The binder covers a surface of bacterial adenosine 5'-phosphosulfate reductase made of helices, strands and loops, where hydrophobic patches lie among charged side chains.

Target sequence: MIRSLNLDKLNQEAHRWSSQDIIDHGIKRFGDRLSFASSFGLEDMVLLHMLKDYSIDIFYIDTGRLPIETYQLIEDAEKRYGNRFRSIHPEPDELSRYVAGYGINGFYQSVEARTACCHVRKVRPLARALDQQHAWFAGLRAEQSSYRSTLAFFEDDGYNRVRINPLKNWRWQDLWDYIDSHQVPFNRLHKQGYPSIGCQPCSRAISPGEDFRSGRWWWEKSRKKECGLHNHRRQEDAPE

Starting binder, a 71-residue minibinder: MIDFAKILRGDPFQNPVGMDFLMMLHRMLDADEGEQERMLQEFEEKYNLTEEEQAQMRRIAEDHVDFFFIN

In silico complex, binder last:
Amino acid sequence: MIRSLNLDKLNQEAHRWSSQDIIDHGIKRFGDRLSFASSFGLEDMVLLHMLKDYSIDIFYIDTGRLPIETYQLIEDAEKRYGNRFRSIHPEPDELSRYVAGYGINGFYQSVEARTACCHVRKVRPLARALDQQHAWFAGLRAEQSSYRSTLAFFEDDGYNRVRINPLKNWRWQDLWDYIDSHQVPFNRLHKQGYPSIGCQPCSRAISPGEDFRSGRWWWEKSRKKECGLHNHRRQEDAPE
Amino acid sequence: MIDFAKILRGDPFQNPVGMDFLMMLHRMLDADEGEQERMLQEFEEKYNLTEEEQAQMRRIAEDHVDFFFIN
């Protein structure tokens, strides 16, 4: 599939397209082998609303550790759009082995333990959800970091699939304008200062002036600053 | 030949290259572009990756960082 597609040429053409034009192109080209991977962040709710009238596979990863606000939003979105999104869960045996080895909150103990947690709860489930697909939508935006300025509308994800980023050029205020204009439901944690929302233990609100990434896995940065010779070591003072 | 897509689908605890790769991906989430490039170059050198392996690894790593930066 991807070998027959010239992404550079497609991306050059896409600069003239609206987000809706990009969505339409993706659906026309990829048909039944196209999914939307939603984490129910602000970007994903905008994209979900844009996709409301299409017949497309919409899935989310239920890590088992999402905030209650995220579960409430999923339910609200299903009611609003009359759709049952496909839930993807960690493999039970893998999760049981993780907890047996590291404990129920083992991800605080080390970068290795947290990496294993994310792999079991997020990375493998995502790979499984997309295994049969040729393309997928994601709510990614270039504005979020300097290296995301190279984000393209259509990207090779390294699995012989195309990731499609219809909101690439959207700014944060554009998202809120759309949300307000269309009365789109959103995660109320965003109004409490959460810059991104993953698992509940691994996400927090940040203060004005804090780095965007300070709201995620913040306890690991304390260990990094503490010892320059050891970028990974268990930190007894990790937030819990 | 190392297949990084297969590593991400599989159990990394039975593959030492897999665990190294996952830890690098995590560190890249907090790294600037220059640090990310150094991490990728170090990984390529450590495992003597072929050009094809390097290309796959870099596309997967970029996708991983893009998606999991906010998710």
């Amino acid at each position: 599939m991807i070998r027959s597609l010239n992404l550079d040429k497609l991306n050059q053409e896409a600069h003239r397209w609206s987000s809706q034009d990009i969505i339409d192109h993706g659906i026309k080209r990829f048909g039944d082998r196209l999914s939307f991977a939603s984490s129910f962040g602000l970007e994903d709710m905008v994209l979900l609303h844009m996709l409301k009238d299409y017949s497309i596979d919409i899935f989310y990863i239920d890590t088992g550790r999402l905030p209650i606000e995220t579960y409430q939003l999923i339910e609200d979105a299903e009611k609003r759009y009359g759709n049952r999104f496909r839930s993807i869960h960690p493999e039970p045996d893998e999760l049981s082995r993780y907890v047996a080895g590291y404990g129920i909150n083992g991800f605080y103990q080390s970068v290795e333990a947290r990496t294993a947690c994310c792999h079991v709860r997020k990375v493998r489930p995502l790979a499984r959800a997309l295994d049969q697909q040729h393309a997928w939508f994601a709510g990614l935006r270039a504005e979020q970091s300097s290296y995301r300025s190279t984000l393209a509308f259509f990207e090779d994800d390294g699995y012989n699939r195309v990731r499609i980023n219809p909101l690439k050029n959207w700014r944060w205020q554009d998202l809120w304008d759309y949300i307000d204009s269309h009365q789109v439901p959103f995660n109320r944690l965003h109004k409490q200062g959460y810059p991104s929302i993953g698992c509940q233990p691994c996400s927090r609100a940040i203060s004005p002036g804090e780095d965007f990434r300070s709201g995620r896995w913040w306890w690991e940065k304390s260990r990094k600053k503490e010892c320059g010779l050891h970028n990974h070591r268990r930190q007894e003072d990790a937030p819990e | 030949m190392i297949d990084f897509a297969k590593i991400l689908r599989g159990d990394p605890f039975q593959n030492p290259v897999g665990m190294d790769f996952l830890m690098m991906l995590h560190r890249m989430l907090d790294a600037d572009e220059g640090e990310q490039e150094r991490m990728l170059q170090e990984f390529e050198e450590k495992y003597n990756l072929t050009e094809e392996e390097q290309a796959q690894m870099r596309r997967i790593a970029e996708d991983h960082v893009d998606f999991f930066f906010i998710n």

The binder's first two helices lie along target residues 111 to 124, while its fourth runs past the target's Tyr159 and Arg163 and ends near Ser39. All structures and effects on binding here are computational judgments of a predicted interface, not measurements. Each trial mutates the best binder so far, called the parent sequence.

## Trial 1: Position 70

What does Ile70→Gln do at the end of the binder's fourth helix?

Result: Predicted affinity decreases. Ile70 packs against the target's Leu140, Gln144 and Phe212, and its backbone hydrogen-bonds to Arg216. Glutamine adds hydrogen bonds to Gln144 and the Gly139 backbone but gives up Phe212 and Arg216. In this setting, the gains apparently do not cover the losses.

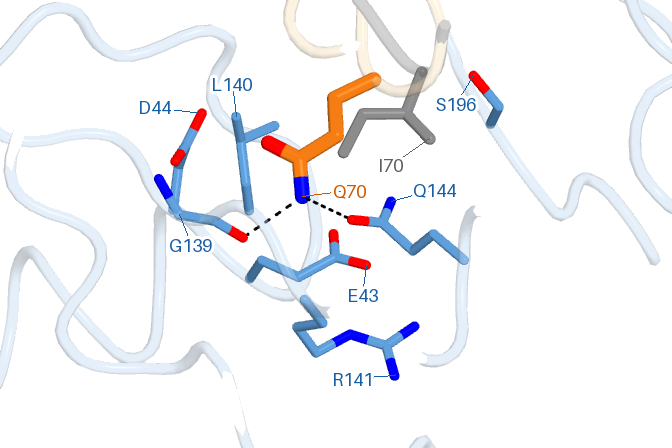
Ile70→Gln near target Gly139, Leu140 and Gln144, with the old side chain gray, the new one orange and the target's residues blue. The close-ups each come from a single predicted structure, whose polar contacts are dashed; only those that persist from model to model count as bonds in the text.

## Trial 2: Two histidines

How does the binder fare with Asp30→His in its second helix and Asn71→His at its tip?

Result: It is predicted to bind worse. His30 reaches the target's Trp217 and Arg216 backbone but gives up aspartate's salt bridge to Arg213. His71 adds a hydrogen bond to target Asp44 while losing its backbone bonds to Lys122 and Arg216. Either trade could be costly.

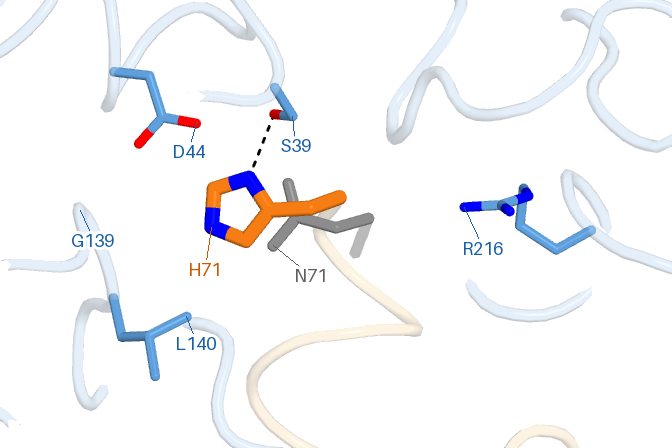
Asn71→His near target Ser39, Asp44 and Arg216.

## Trial 3: Positions 10 and 60

What follows from Gly10→Gln in the first loop and Ile60→Trp in the fourth helix?

Result: Predicted affinity falls sharply, and no reliable bound arrangement emerges. In the parent, Gly10 makes a backbone hydrogen bond to target Arg124, and Ile60 rests on Gly158 and Tyr159. Both replacements are larger, so crowding is plausible.

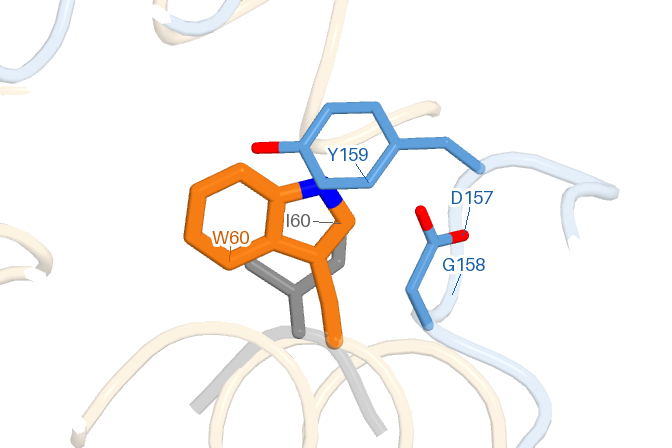
Ile60→Trp, laid onto the parent's pose, near target Gly158 and Tyr159.

## Trial 4: Both ends

What happens with Arg9→Ala, Phe68→Ile and Asn71→Gln together?

Result: The combination is predicted to be very harmful, leaving the binder's placement uncertain. In the parent, Arg9's backbone bonds to target Arg124, Phe68 covers Lys122, Val123 and Leu126, and Asn71 bonds to Ser39. Three sites change at once, so none can be blamed alone.

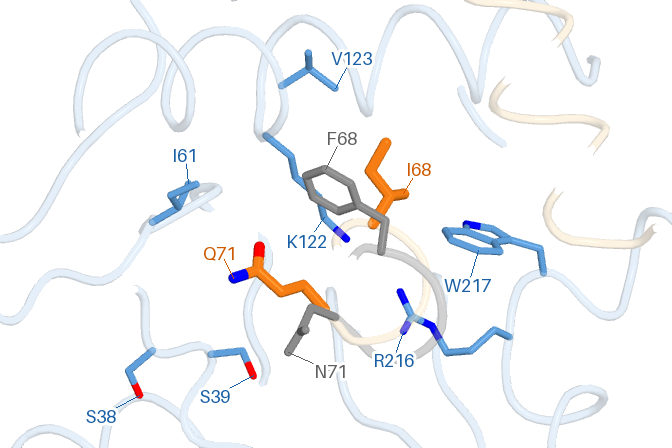
Asn71→Gln and Phe68→Ile near target Ser39, Lys122 and Val123.

## Trial 5: The fourth helix

What is the effect of Ile60→Ala with Asp66→Met?

Result: The variant is predicted to bind far worse, with no dependable model of the complex. Alanine offers less surface to the target's Tyr159, and methionine cannot reproduce Asp66's salt bridge to target Arg163. Neighboring grips may be weakened together.

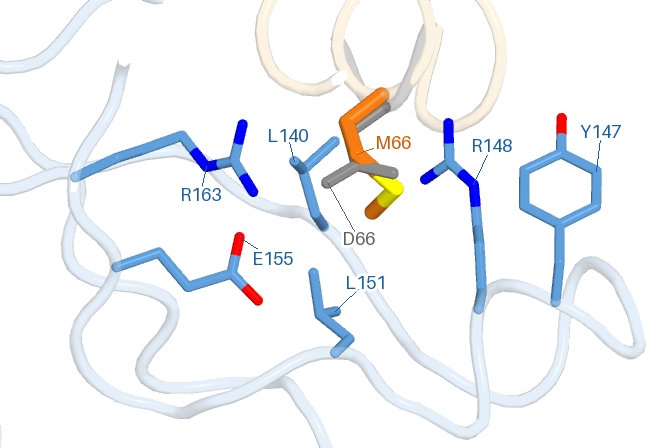
Asp66→Met, overlaid on the parent's pose, near target Arg148, Glu155 and Arg163.

## Trial 6: Positions 29, 30 and 56

Where do Leu29→Ala, Asp30→Asn and Gln56→Met lead?

Result: Predicted affinity decreases greatly, and the binder finds no convincing seat. The first two mutations trim the side chain against target Trp217 and remove the charge paired with Arg213. Gln56 only grazes target Gly158, making it a less obvious suspect.

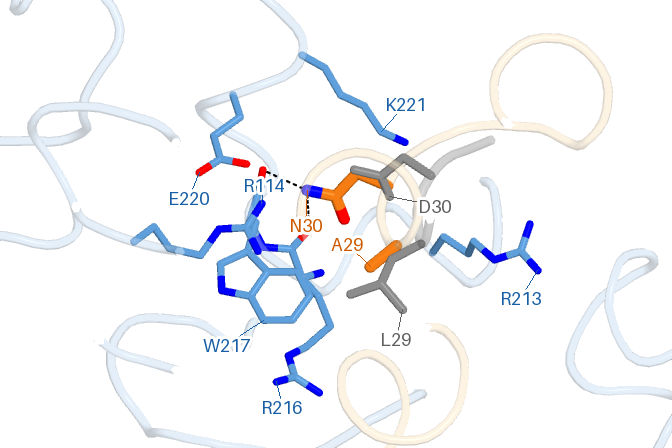
Asp30→Asn and Leu29→Ala near target Arg213 and Trp217.

## Trial 7: Polar replacements

How do His64→Asn, Asp66→Glu and Asn71→Asp affect the binder's C-terminal end?

Result: They are predicted to be very harmful, and the bound position is again unresolved. His64 has little contact to lose. Glu66 keeps its charge but may fit target Arg163 differently, while Asp71 adds a negative charge near target Ser39. The cause remains open.

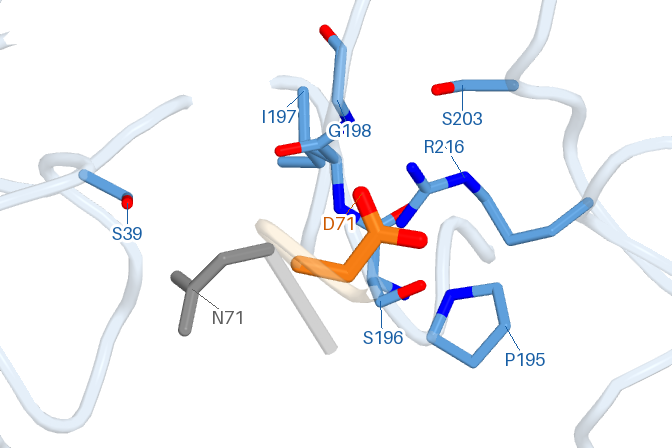
Asn71→Asp, placed in the parent's pose, near target Ser39, Ser196 and Arg216.

## Trial 8: Positions 30, 69 and 71

What if Asp30→His and Asn71→His come with Phe69→Ile?

Result: Predicted affinity increases, and this becomes the parent sequence. Phe69 spreads over the target's Gln144, Ser145, Tyr147, Phe212 and Arg213. The smaller isoleucine keeps Gln144 and Tyr147 and gains a backbone hydrogen bond to Ser196. His30 now bonds to target Glu220, and His71 holds the backbone bonds to Lys122 and Arg216.

Only Ile69 separates this variant from trial 2, so it makes the difference alongside these histidines, perhaps by letting the helix end settle differently.

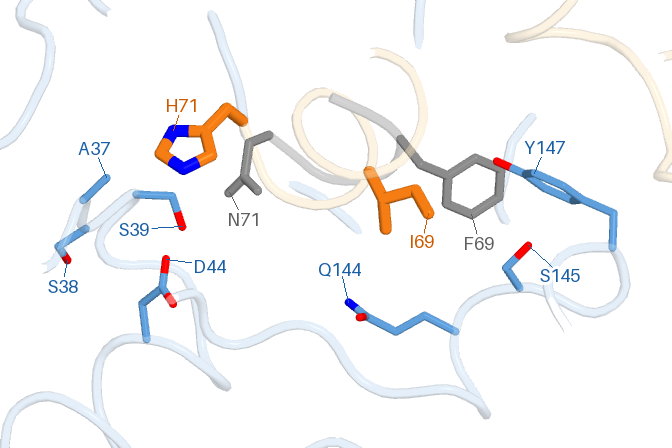
Asn71→His and Phe69→Ile near target Ser39, Gln144 and Tyr147.

## Trial 9: Hydrophobic replacements

What comes of Ala5→Val, Leu29→Met and Ile69→Leu?

Result: The binder is predicted to bind much worse. Val5 and Met29 keep their target partners, Tyr159 and Trp217. Leu69, however, leaves Gln144, Tyr147 and Ser196 for Phe212 and Arg213, and His30 loses its bond to target Glu220. Isoleucine's branching near the backbone may matter, though this trial does not isolate it.

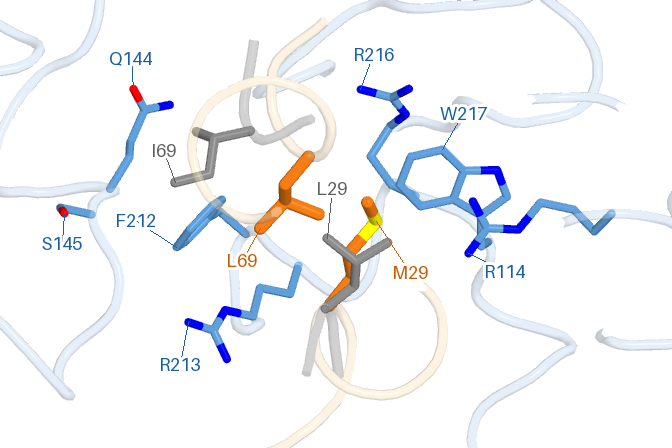
Ile69→Leu and Leu29→Met near target Gln144, Phe212, Arg213 and Trp217.

## Trial 10: Three rings

How does the parent respond to Gly10→Pro, His26→Tyr and Asp66→Trp?

Result: Predicted affinity drops steeply. Pro10 retains the backbone bond to target Arg124, but Tyr26 loses histidine's hydrogen bond to Arg114. Trp66 packs on the target's Leu140, Ser145 and Leu151 at the price of salt bridges to Arg148 and Arg163. Leaving those arginines without their acid is a likely contributor.

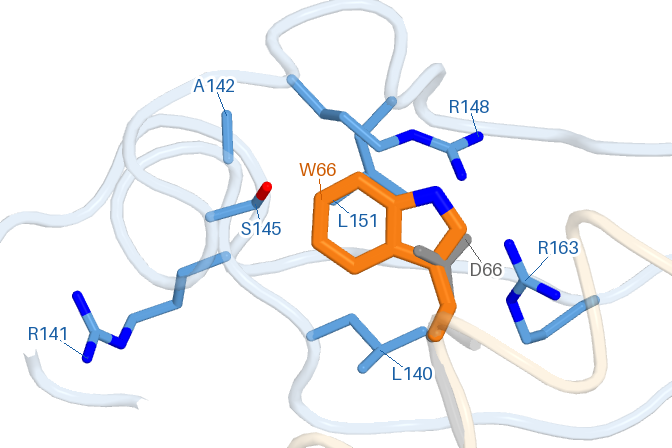
Asp66→Trp among target Leu140, Arg148, Leu151 and Arg163.

## Trial 11: Position 68

What does Phe68→Ile do by itself?

Result: It is predicted to be harmless, with no clear gain, so the parent stays. Isoleucine keeps the target's Lys122 and Trp217 but loses Cys118, Val123 and a backbone bond to Arg216. New packing elsewhere, including binder Phe67 against target Ile61, may compensate.

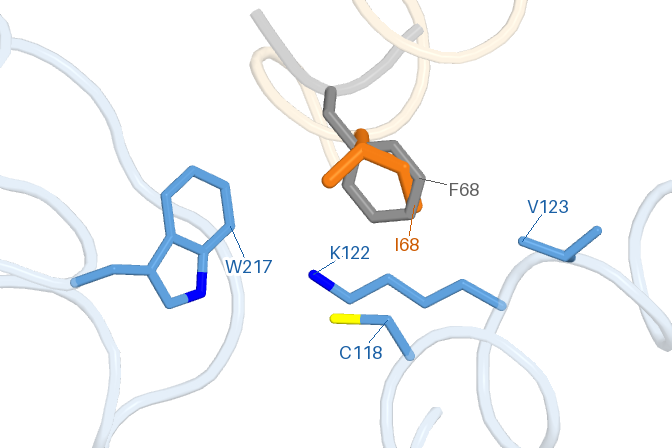
Phe68→Ile near target Cys118, Lys122, Val123 and Trp217.

## Trial 12: Position 70 again

What does Ile70→Gln do in the current parent?

Result: The mutation is predicted to be helpful and is carried forward. Gln70 hydrogen-bonds to the target's Gln144 and Gly139 backbone, as in trial 1. This time, though, isoleucine has no Phe212 or Arg216 contact to surrender, and glutamine preserves both its Leu140 packing and its backbone bond to Ser39. The same polar contacts seem to come more cheaply once the neighbors have changed.

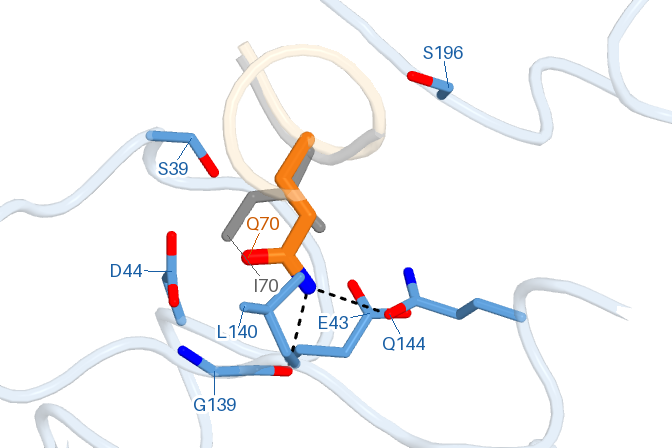
Ile70→Gln near target Ser39, Gly139, Leu140 and Gln144.

## Trial 13: Two hydroxyls

What about Leu22→Tyr in the second helix with His71→Ser at the tip?

Result: The pair is predicted to bind worse. Tyr22 adds Val123 packing and hydrogen bonds to His119 on the target, while binder Leu8 loses its own bond to His119. Ser71 keeps its backbone bonds but lets go of target Ser39. Competition for His119 or a looser tip could be responsible.

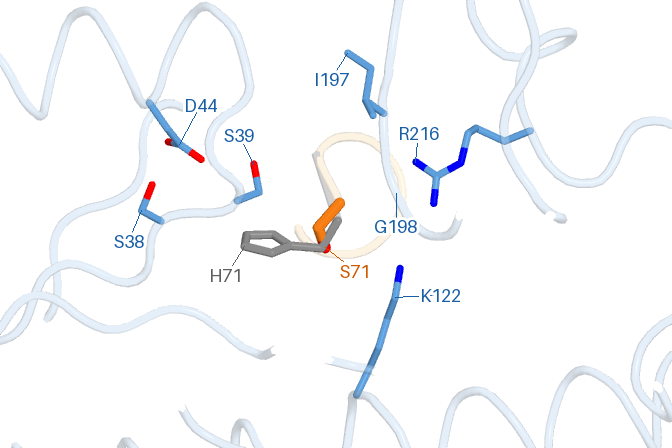
His71→Ser near target Ser39, Lys122 and Arg216.

## Trial 14: Position 67

What is the outcome of Phe67→Met in the fourth helix?

Result: Predicted affinity decreases sharply. Both side chains pack against target Leu126, so the local contacts do not explain the drop. Farther away, binder Glu33 loses touch with target Ser149. The rigid ring may fill space or brace the helix in a way flexible methionine cannot.

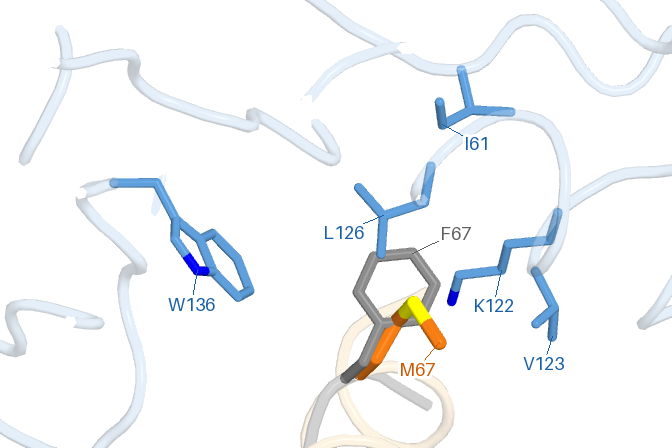
Phe67→Met near target Ile61, Leu126 and Trp136.

## Trial 15: Positions 9 and 68

What happens when Arg9→Val accompanies Phe68→Thr?

Result: Predicted affinity is about unchanged, and the parent is retained. The binder, however, sits differently. Position 9 moves from target Arg124 to Arg114 and Thr115, while Thr68 leaves phenylalanine's pocket and only brushes Arg124. This says little about whether the original arrangement tolerates either mutation.

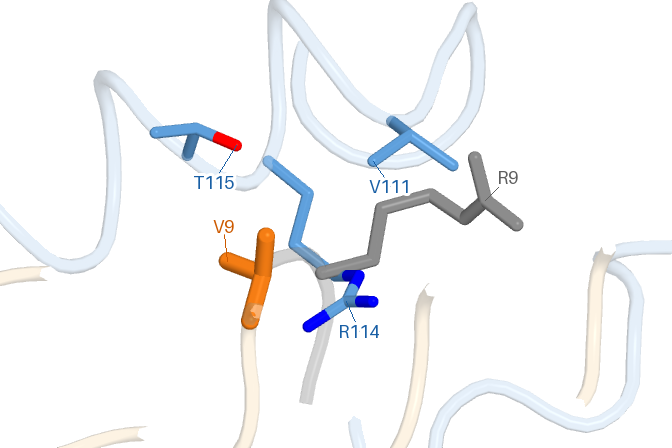
Arg9→Val near target Val111, Arg114 and Thr115, with the old binder laid onto the new pose.

## Trial 16: The first and third helices

How do Leu8→Met and Glu35→Trp fare?

Result: The variant is predicted to bind better and becomes the parent sequence. Met8 packs against the target's Val123 and Tyr159, and a backbone bond to His119 now comes from Gly10 instead of position 8. Position 35 has no lasting target contact before or after. Methionine's reach is the more direct explanation, but tryptophan could act through the binder's fold.

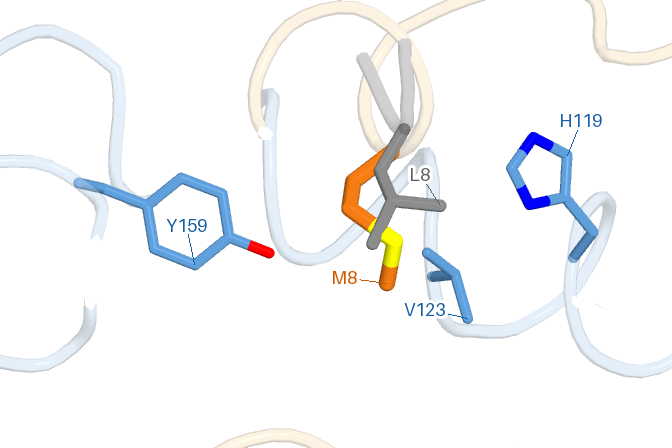
Leu8→Met near target His119, Val123 and Tyr159.

## Trial 17: Positions 31 and 59

What do Ala31→Val in a loop and Arg59→Lys in the fourth helix change?

Result: Together they are predicted to be neutral, and neither is kept. Lys59 preserves the salt bridge to target Asp156, suggesting that either positive side chain serves. Val31 loses alanine's backbone bond to target Arg213 and its packing on Pro239, at no evident net cost.

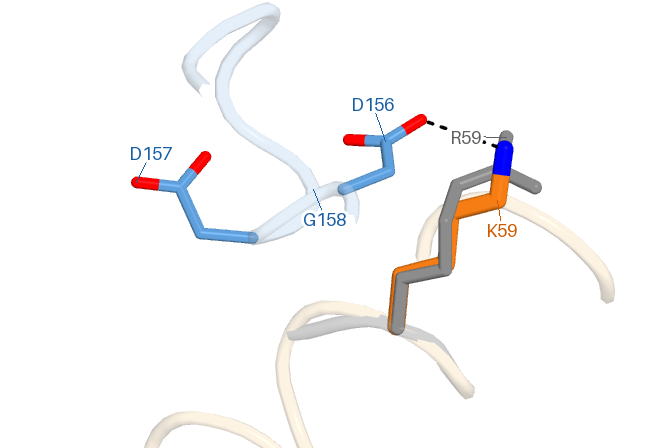
Arg59→Lys near target Asp156, Asp157 and Gly158.

## What this target wants

The best design comes from trial 16 and is predicted to bind far better than the start, with a confidently modelled interface. It carries Leu8→Met, Asp30→His, Glu35→Trp, Phe69→Ile, Ile70→Gln and Asn71→His.

Final binder: MIDFAKIMRGDPFQNPVGMDFLMMLHRMLHADEGWQERMLQEFEEKYNLTEEEQAQMRRIAEDHVDFFIQH

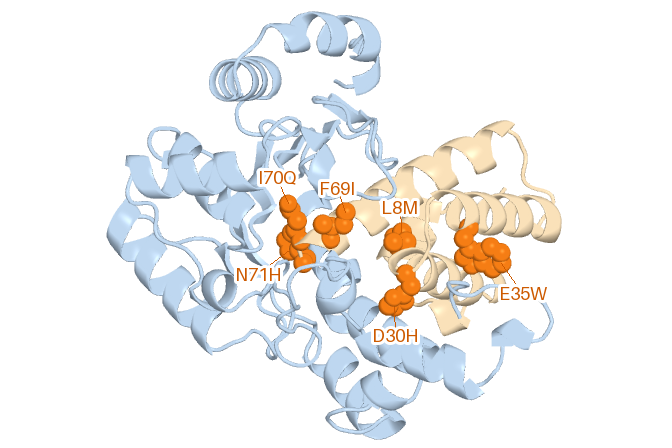
The final complex, with the target pale blue, the binder pale orange and side chains that differ from the start as orange spheres.

The predictions favor a closely fitted C-terminal end: aromatic Phe67 on target Leu126, Ile69 on Gln144, a glutamine at 70 bonding to Gly139 and Gln144, and His71 against Ser39. These choices are interdependent, since Gln70 helps only after positions 30, 69 and 71 change. Position 68 accepts either phenylalanine or isoleucine in the one direct comparison.

Nearby, the models favor an aspartate at 66 for the target's Arg148 and Arg163, and a positive side chain at 59 for Asp156. Hydrophobic Met8 and Ile60 cover target Tyr159, Leu29 rests on Trp217, and His26 and His30 supply hydrogen bonds to Arg114 and Glu220.

The predictions argue against methionine at 67 and, less conclusively, against replacing Gly10, Leu29, Ile60 or Asp66, whose mutations all come in combinations predicted to bind far worse. Above all, they favor new hydrogen bonds that leave existing packing and backbone contacts in place.